Designing a minibinder against a ferric uptake regulation protein

The binder covered a mixed surface on the ferric uptake regulation protein from Oscillospiraceae. On one side lay a helix bearing phenylalanines among charged side chains, with a loop leading into it. On the other lay a strand presenting histidine, arginine and methionine. The binder, a 73-residue miniprotein, met this surface mainly with three strands of its own.

Target sequence: MEDSKGRLKSCGLKNTRQRREIIGILEQSGRPVSAEGIFFGLREQGETVSLSTVYRVLELLIEKKAVRRLSTVEECGALFELDDKHRHYLVCLGCHRMFPLDDCPLKSYEKELTDKTGFDVTGHSLEIYGYCRDCRGKRKG

Starting binder sequence: GEVKLFYEPKDKILYILFMEEKDGGFAQINVAVDLSKKGLSKKEVKKLMKKIRKAVKNAPPQEVKKIVKRIVQ

The two are predicted to dock like this:
């Protein structure tokens, strides 16, 4: 089971209700979510968890590598997503939309680095910045 | 886009979440507005929330924060 209970156990965390529910919101979203977005999702489920509690749980989940933080553009603030597979985005500097990439372009390169250097690669971060189709046409050259 | 609002009366902070999916991409804009110095009643806060929702619902994501600030200021 790759549910929230299994994720908590695999990172060495006790299975509290608050931790399960926050991971559940992230699982259902399938995309990065702000702390506010998680808070709103919990309230829609009838939970009365405070925003400060959401931040506290997220900080713990990040420390245990169950969740990762994305800070793409200042206007969006911090976003959070499950740290269970390689996820990368094109980030539009015009409209702030994020577009998922289908594949991780660093997957084979990380293997090459490990093979050639002996470095124990434990992760990477990659976001690619530019202008989407709508915004690139508005950038008069 | 989709707009959610929550007013925290203890801190008198209004939280606004704007979400939009378009052309395979998504945007999420978060704005926190401190209303503690405005002296607003609960009814006035609800009216403000309705005004903000109407103003940002069809706004492009890059304009949302500016629109909220103008309405509140």
């Amino acid at each position: 089971m790759e549910d929230s209970k299994g994720r908590l156990k695999s990172c060495g965390l006790k299975n509290t209700r608050q931790r399960r529910e926050i991971i559940g919101i992230l699982e259902q979203s399938g995309r990065p979510v702000s702390a506010e977005g998680i808070f709103f999702g919990l309230r829609e489920q009838g939970e009365t968890v405070s925003l400060s509690t959401v931040y506290r749980v997220l900080e713990l989940l990040i420390e245990k590598k169950a969740v990762r933080r994305l800070s793409t553009v200042e206007e969006c603030g911090a976003l959070f997503e499950l740290d269970d597979k390689h996820r990368h985005y094109l980030v539009c500097l015009g409209c702030h939309r994020m577009f998922p990439l289908d594949d991780c372009p660093l997957k084979s390169y990380e293997k090459e680095l490990t093979d050639k250097t002996g470095f124990d690669v434990t992760g990477h971060s990659l976001e690619i910045y530019g202008y989407c189709r709508d915004c690139r046409g508005k950038r008069k050259g | 886009g989709e707009v959610k609002l929550f007013y925290e009366p203890k801190d008198k902070i209004l939280y606004i979440l704007f979400m939009e999916e378009k052309d395979g991409g998504f945007a999420q804009i978060n704005v926190a507005v401190d209303l503690s110095k405005k002296g607003l009643s609960k009814k006035e806060v609800k009216k403000l929330m309705k005004k903000i929702r109407k103003a940002v619902k069809n706004a492009p994501p890059q304009e949302v924060k500016k629109i909220v600030k103008r309405i509140v200021q």

All structures and binding outcomes described here are computational predictions, and none comes from an assay.

In the starting model, binder Lys4, Phe6 and Leu17 gathered around Phe40 on the target helix. On the binder's third strand, Phe26 made a backbone hydrogen bond with target Met98, while Gln28 and Asn30 hydrogen-bonded to target Ser34. Each step below made replacements in the binder and was compared with the best design so far, initially the starting sequence.

Step 1 made Lys4Asp/Gln28Leu, and the modelled interaction stayed about as strong. On the first strand, Asp4 still rested on target Phe40 but could not keep lysine's salt bridge to Glu44. Leu28 gave up glutamine's hydrogen bonds to target Pro32 and Ser34 and lay against Arg31 and Leu79 instead. New packing, and a salt bridge from binder Glu8 to target Arg43, may have offset those losses. The pair was not kept.

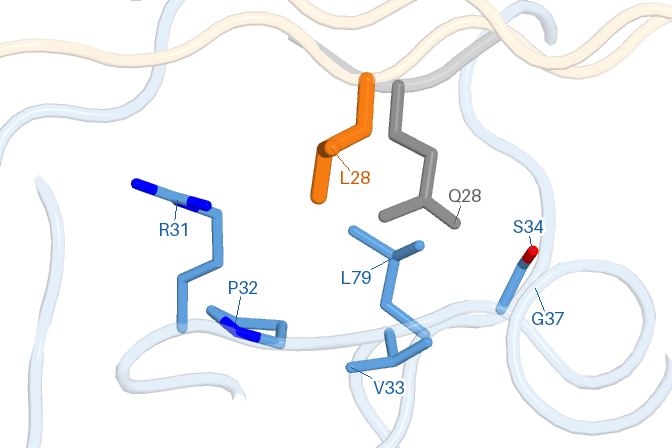
Gln28Leu near target Arg31, Pro32, Ser34 and Leu79, with the old side chain in gray, the new one in orange and target residues in blue. Each close-up shows one of several predicted models, with close polar atoms joined by dashes; the text counts only contacts that most of the models share.

With Glu21His/Ala27Trp in step 2, the binder was predicted to bind far more weakly. His21, on the second strand, lost glutamate's salt bridge to target Arg31. Trp27 met target Arg97 as alanine had, but with much more bulk. Binder Gln62 also left target Gly94 and Cys95, suggesting that the large ring disturbed the fit, although this step could not separate the two replacements.

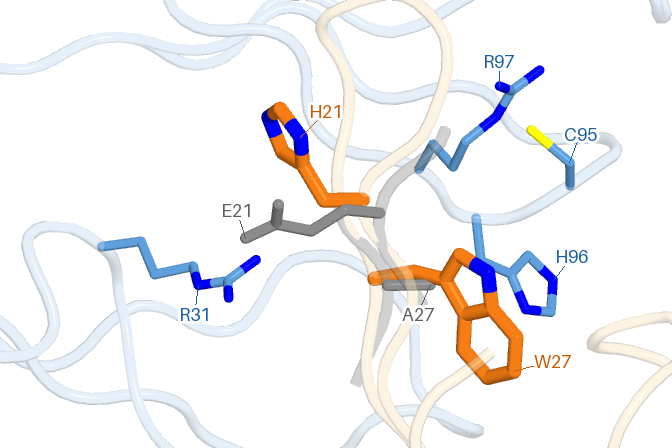
Glu21His/Ala27Trp with target Arg31, Cys95, His96 and Arg97.

Step 3 tried Phe6Pro, and the modelled interaction got weaker. The phenylalanine had spanned target Phe39, Phe40 and Arg43, whereas proline reached only Phe40, and binder Tyr15 lost touch with target Leu51. Proline is short and lacks the backbone NH used in strand pairing, so it probably both covered less of the helix and unsettled the binder's first strand.

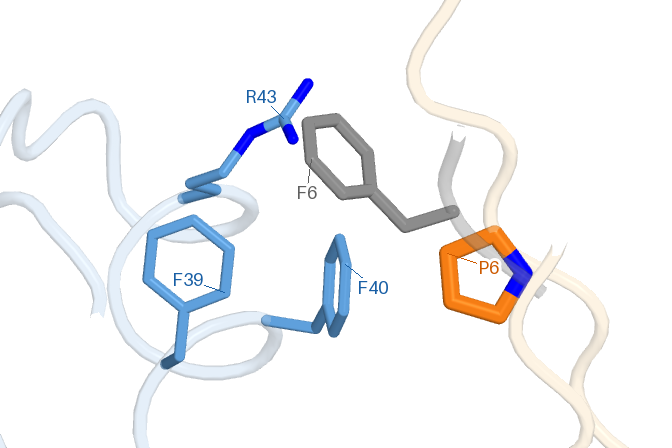
Phe6Pro beside target Phe39, Phe40 and Arg43.

Step 4 introduced Phe6His/Ala32His, and the design was predicted to bind more tightly. His6 preserved the packing against target Phe39, Phe40 and Arg43 and added a hydrogen bond to Arg43. On the third strand, where alanine had made no lasting contact, His32 lay against target Glu36 and hydrogen-bonded to it. Binder Lys65 also gained a hydrogen bond to the backbone of target Glu75. Histidine's polar ring plausibly suited this partly aromatic, partly charged helix, but neither replacement could be credited alone. Both were carried forward in what was now the best design so far.

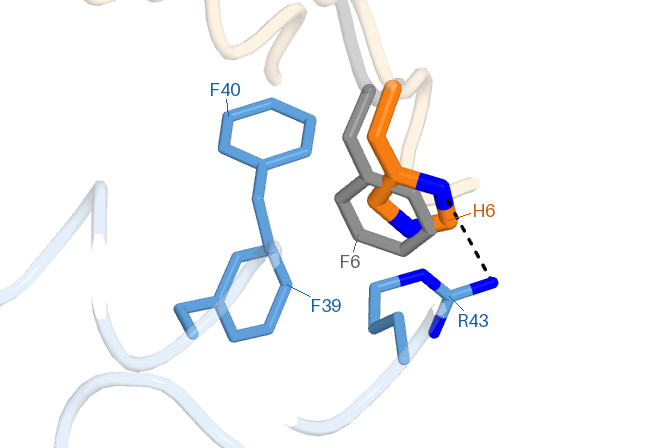
Phe6His with target Phe39, Phe40 and Arg43.

His32Tyr, in step 5, weakened the modelled interaction. Tyrosine both touched and hydrogen-bonded to target Glu36, just as histidine had, so the contacts did not explain the decline. The longer side chain may have fitted less comfortably, and His32 stayed.

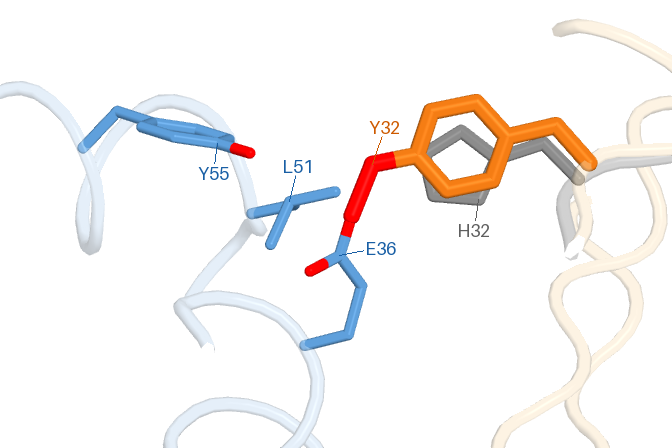
His32Tyr with target Glu36, Leu51 and Tyr55.

In step 6, Gln62His left predicted binding essentially unchanged. From the binder's second helix, glutamine had rested on target Gly94 and Cys95, while histidine touched only Cys95. The contact with that loop glycine appeared to contribute little, and Gln62 was retained.

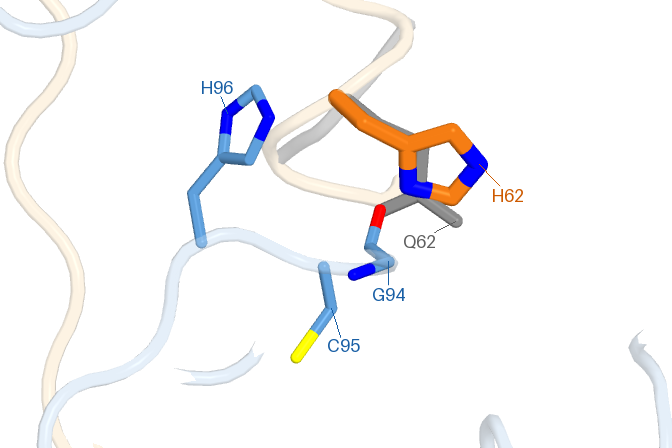
Gln62His near target Gly94, Cys95 and His96.

Step 7 made Gly25Phe, and the binder was predicted to bind more weakly. Glycine, on the third strand, had only grazed target Arg97, Met98 and Phe99. The new ring lay against Arg97 and Phe99, but binder Lys22 lost its packing on Arg97 and its salt bridge to target Asp134. The added bulk seems to have displaced a useful neighbour, and the backbone may also have needed glycine's flexibility.

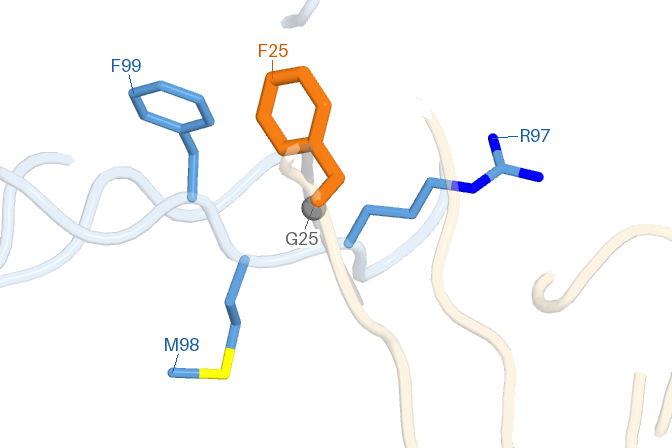
Gly25Phe beside target Arg97, Met98 and Phe99.

The charge reversal Glu20Lys in step 8 made little difference to the modelled interaction. In the best design so far, this second-strand glutamate formed a salt bridge with target Arg97, whereas lysine found no steady partner. Binder Lys22 gained a hydrogen bond to Arg97 through its backbone and no longer held its charge close to the arginine's, which may have compensated. Glu20 remained.

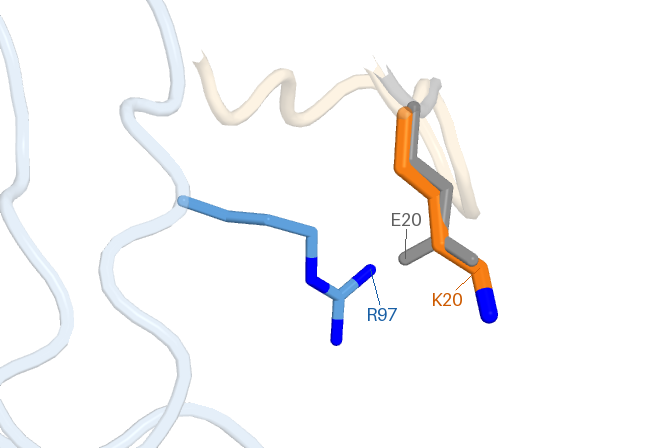
Glu20Lys and target Arg97.

Step 9 combined Leu17Glu/Asp23Ser, and the modelled interaction became weaker. Glu17, on the second strand, still touched target Phe40 and added a hydrogen bond to the backbone of Gly37, but it put a charge where leucine had offered a nonpolar surface. In the binder's loop, Ser23 removed a negative charge from beside target Asp134, yet the salt bridge between binder Lys22 and Asp134 disappeared too. Either that loss or the cost of partly burying a glutamate could have been responsible.

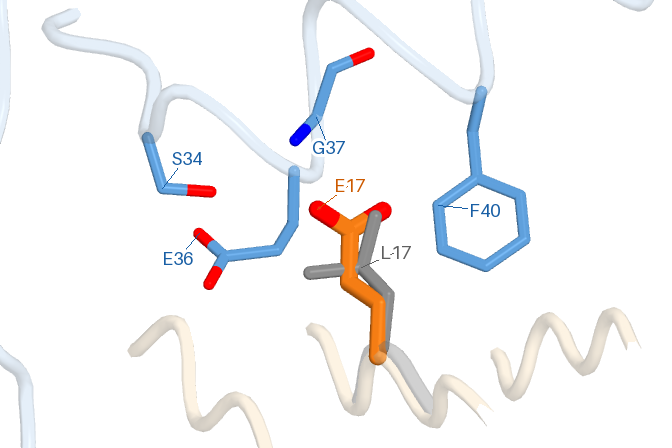
Leu17Glu with target Ser34, Glu36, Gly37 and Phe40.

With Glu20Phe/Asp23Gly in step 10, predicted binding held about level. Phe20 exchanged the salt bridge with target Arg97 for packing against it, a common pairing of an aromatic ring with arginine. Gly23 removed the like charge near target Asp134 and scarcely met the target, and this time binder Lys22 kept its bridge to Asp134. Neither acidic residue appeared essential, but the pair offered no clear gain and was set aside.

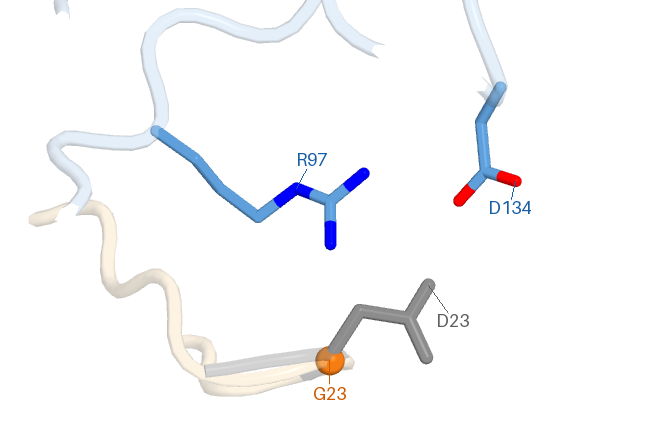
Asp23Gly near target Arg97 and Asp134.

Step 11 tried Pro61Ala, with no appreciable change in the modelled interaction. Proline, in the second helix, had leaned on target Arg97, while alanine only brushed Cys95. Arg97 switched its salt bridge from binder Glu20 to Asp23 and gained a hydrogen bond from the backbone of Lys22. The arginine evidently had several comparable ways to engage the binder. Pro61 was left in place.

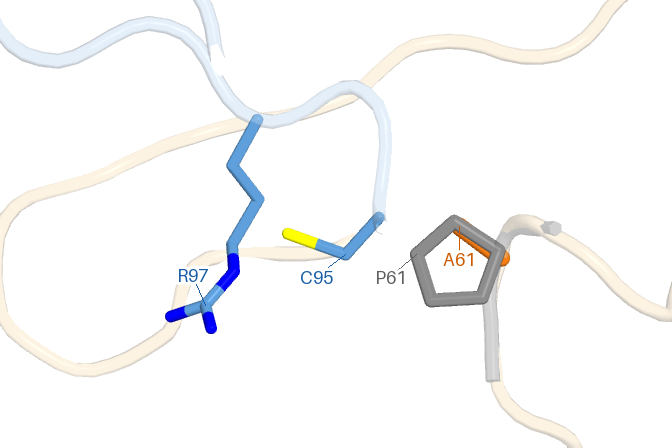
Pro61Ala with target Cys95 and Arg97.

After His6Glu in step 12, the design was predicted to bind more weakly. Glutamate still touched target Phe39 and Phe40, and it replaced histidine's packing and hydrogen bond at Arg43 with a salt bridge. Binder Glu8 paired with that arginine as well. The charge pairing apparently did not repay the loss of a neutral ring and the placing of a carboxylate against two phenylalanines.

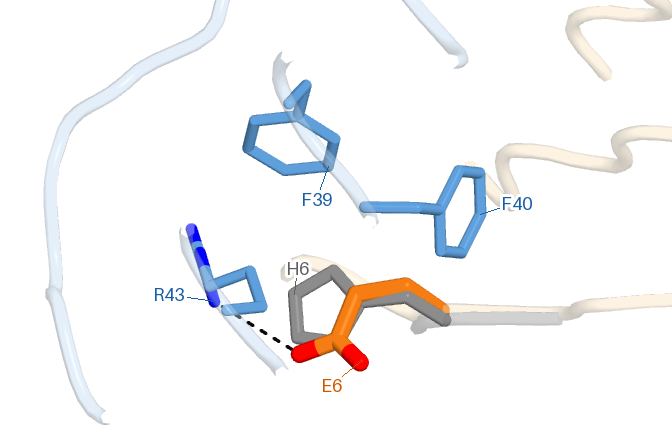
His6Glu against target Phe39, Phe40 and Arg43.

Step 13 made Ile29Phe/His32Leu, and the modelled interaction weakened. Phe29, on the third strand, pressed against target Cys76 and His96, which isoleucine had only skimmed in the best design so far. Leu32 could not hydrogen-bond to target Glu36 and hardly reached it, and binder Gln28 lost its hydrogen bond to the backbone of target Pro32. Together with step 5, this suggested a preference for histidine at position 32, though the larger residue at 29 may have shared the blame.

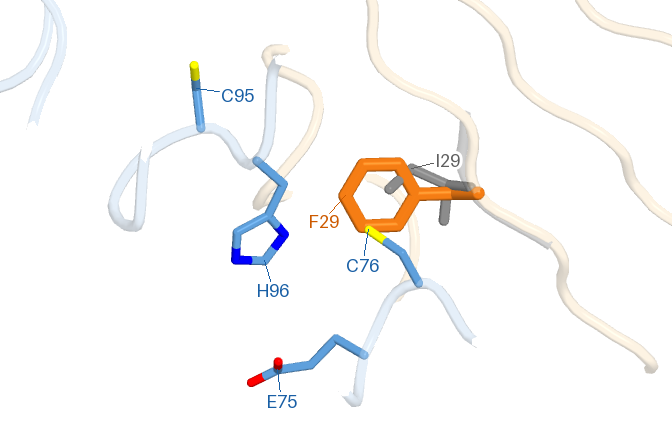
Ile29Phe with target Glu75, Cys76, Cys95 and His96.

Gln28Phe/Pro61Tyr followed in step 14, and predicted binding was weaker. Phe28 forfeited glutamine's hydrogen bonds to target Pro32 and Ser34 without settling against anything, unlike the leucine of step 1. Tyr61 gave up proline's contact with target Arg97 and made only glancing contacts nearby. Binder Gln62 came away from target Cys95, and Lys65 lost its hydrogen bond to Glu75. One or both rings were probably too bulky for their sites.

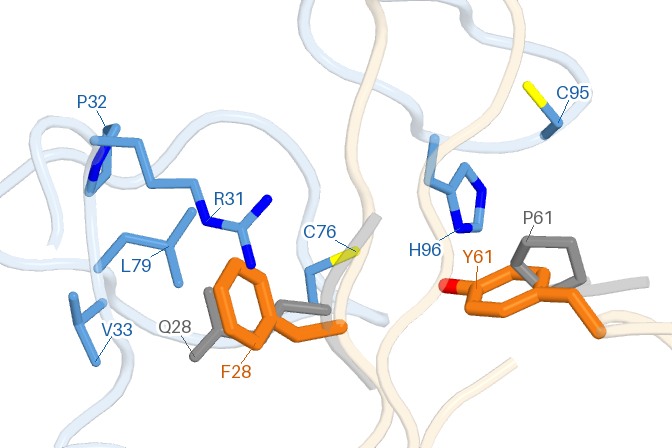
Gln28Phe/Pro61Tyr with target Arg31, Pro32, Cys76, Leu79, Cys95 and His96.

In step 15, Phe26Tyr was predicted to bind about as tightly as the best design so far. Tyrosine kept the backbone hydrogen bond with target Met98 and the contact with Arg31, but no longer nestled against Pro32, Tyr89 or Met98. The backbone pairing, which both residues provided, may have mattered more than the exact seating of the ring. Phe26 stayed.

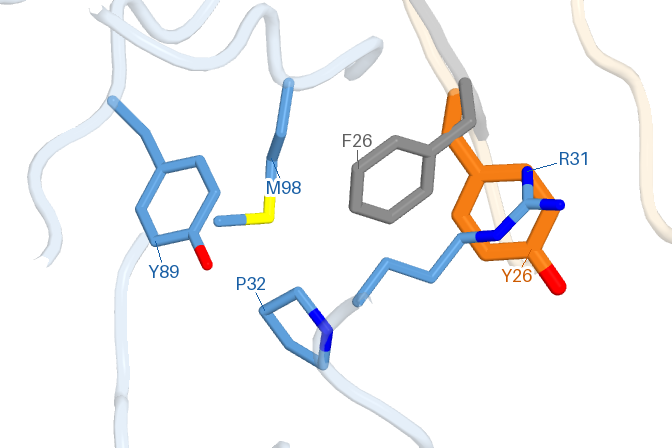
Phe26Tyr among target Arg31, Pro32, Tyr89 and Met98.

Step 16 tried Lys4Leu/Leu17Tyr, and the modelled interaction was much the same. Leu4 stayed on target Phe40 without the salt bridge to Glu44, which had also been lost without net cost in step 1. Tyr17 extended leucine's contact with Phe40 to target Glu36 and Gly37, while binder Gln28 lost a hydrogen bond to Ser34. Gains and losses may have cancelled, and the pair was not adopted.

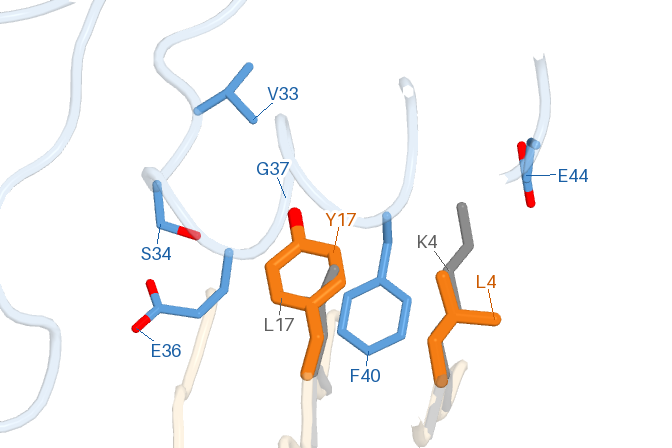
Lys4Leu/Leu17Tyr with target Glu36, Gly37, Phe40 and Glu44.

His6Ile, in step 17, left the modelled interaction about where it was. Isoleucine lay against target Phe40 and Arg43, giving up the contact with Phe39 and the hydrogen bond to Arg43, while binder Glu8 formed a salt bridge with the arginine. That bridge had also appeared with proline and glutamate at position 6, so it was unlikely to be the whole explanation. Histidine and isoleucine shared something those two lacked, an uncharged side chain that packed against both Phe40 and Arg43. His6 was retained.

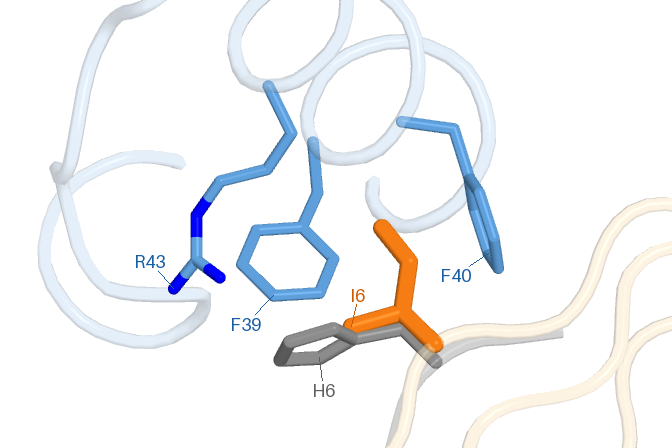
His6Ile beside target Phe39, Phe40 and Arg43.

Step 18 made Glu21Arg, and predicted binding hardly moved. The salt bridge to target Arg31 gave way to two positive charges close together, so this ion pair seemed to be worth little. That made Ala27Trp the likelier cause of the large decline in step 2, although it was never tested alone. Glu21 was kept.

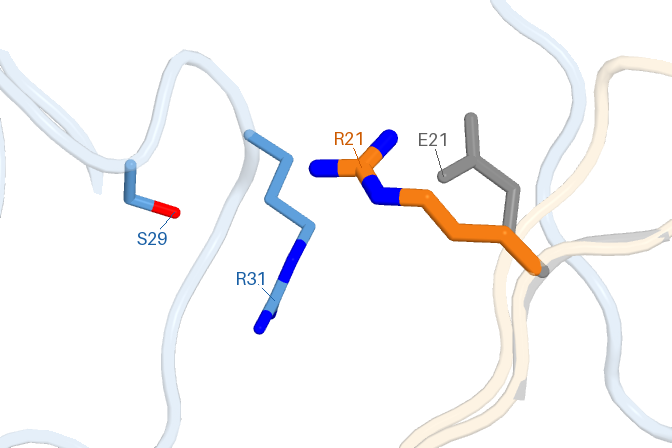
Glu21Arg near target Ser29 and Arg31.

With Asn30Pro in step 19, the modelled interaction got stronger. Asparagine had hydrogen-bonded to target Ser34 and rested on Glu36. Proline gave up that hydrogen bond and packed against both Glu36 and Cys76. Binder Leu17 now reached target Glu36, and Ile29 settled on Glu75 and His96, though Tyr15 left Phe40. The compact, rigid ring may have held the third strand in a shape that fitted the target more closely. This replacement was carried forward.

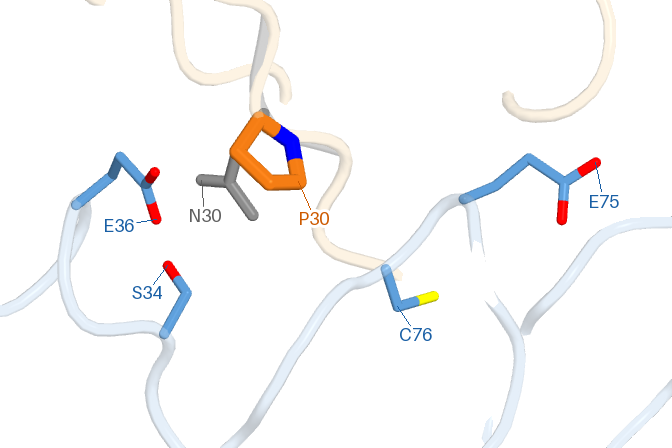
Asn30Pro with target Ser34, Glu36, Glu75 and Cys76.

The best design overall carried Phe6His/Asn30Pro/Ala32His. It was predicted to bind far more tightly than the starting binder, and its interface was modelled with confidence.

Final binder sequence: GEVKLHYEPKDKILYILFMEEKDGGFAQIPVHVDLSKKGLSKKEVKKLMKKIRKAVKNAPPQEVKKIVKRIVQ

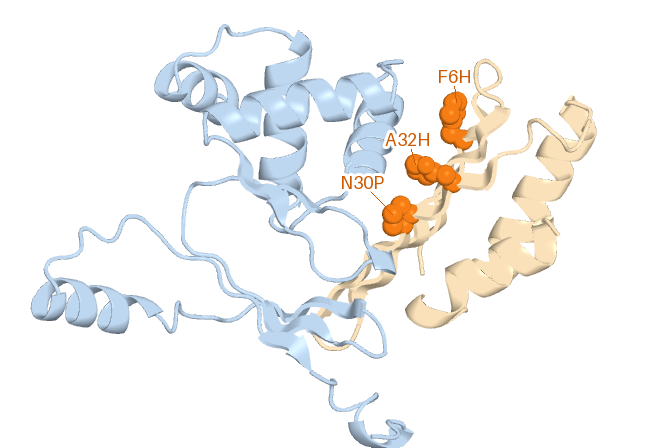
The whole final complex, with the target in pale blue, the binder in pale orange and the side chains that differ from the start as orange spheres.

On the target helix, the predictions favored an uncharged side chain at binder position 6 that covered both Phe40 and Arg43, with histidine and isoleucine about equal. Leucine or tyrosine at position 17 completed the cover of Phe40. Around target Glu36, they favored proline at binder position 30 and histidine at 32, the latter outperforming tyrosine. Along the rest of the third strand, the best model kept an aromatic residue at 26 with its backbone paired to target Met98, and Gln28 hydrogen-bonded to target Pro32 and Ser34, although leucine was tolerated there in one pairing.

The predictions argued against proline or glutamate at binder position 6 and against trading Gly25 for a large ring. With less certainty, because the replacements came in pairs, they also disfavored a charge at 17 and bulky aromatics at 27, 28, 29 and 61. The salt bridges from binder positions 4, 20 and 21 appeared dispensable, whereas both variants that broke the one between binder Lys22 and target Asp134 were predicted to bind more weakly. Overall, the models favored compact, well-seated side chains on this target over added bulk or extra charge pairs.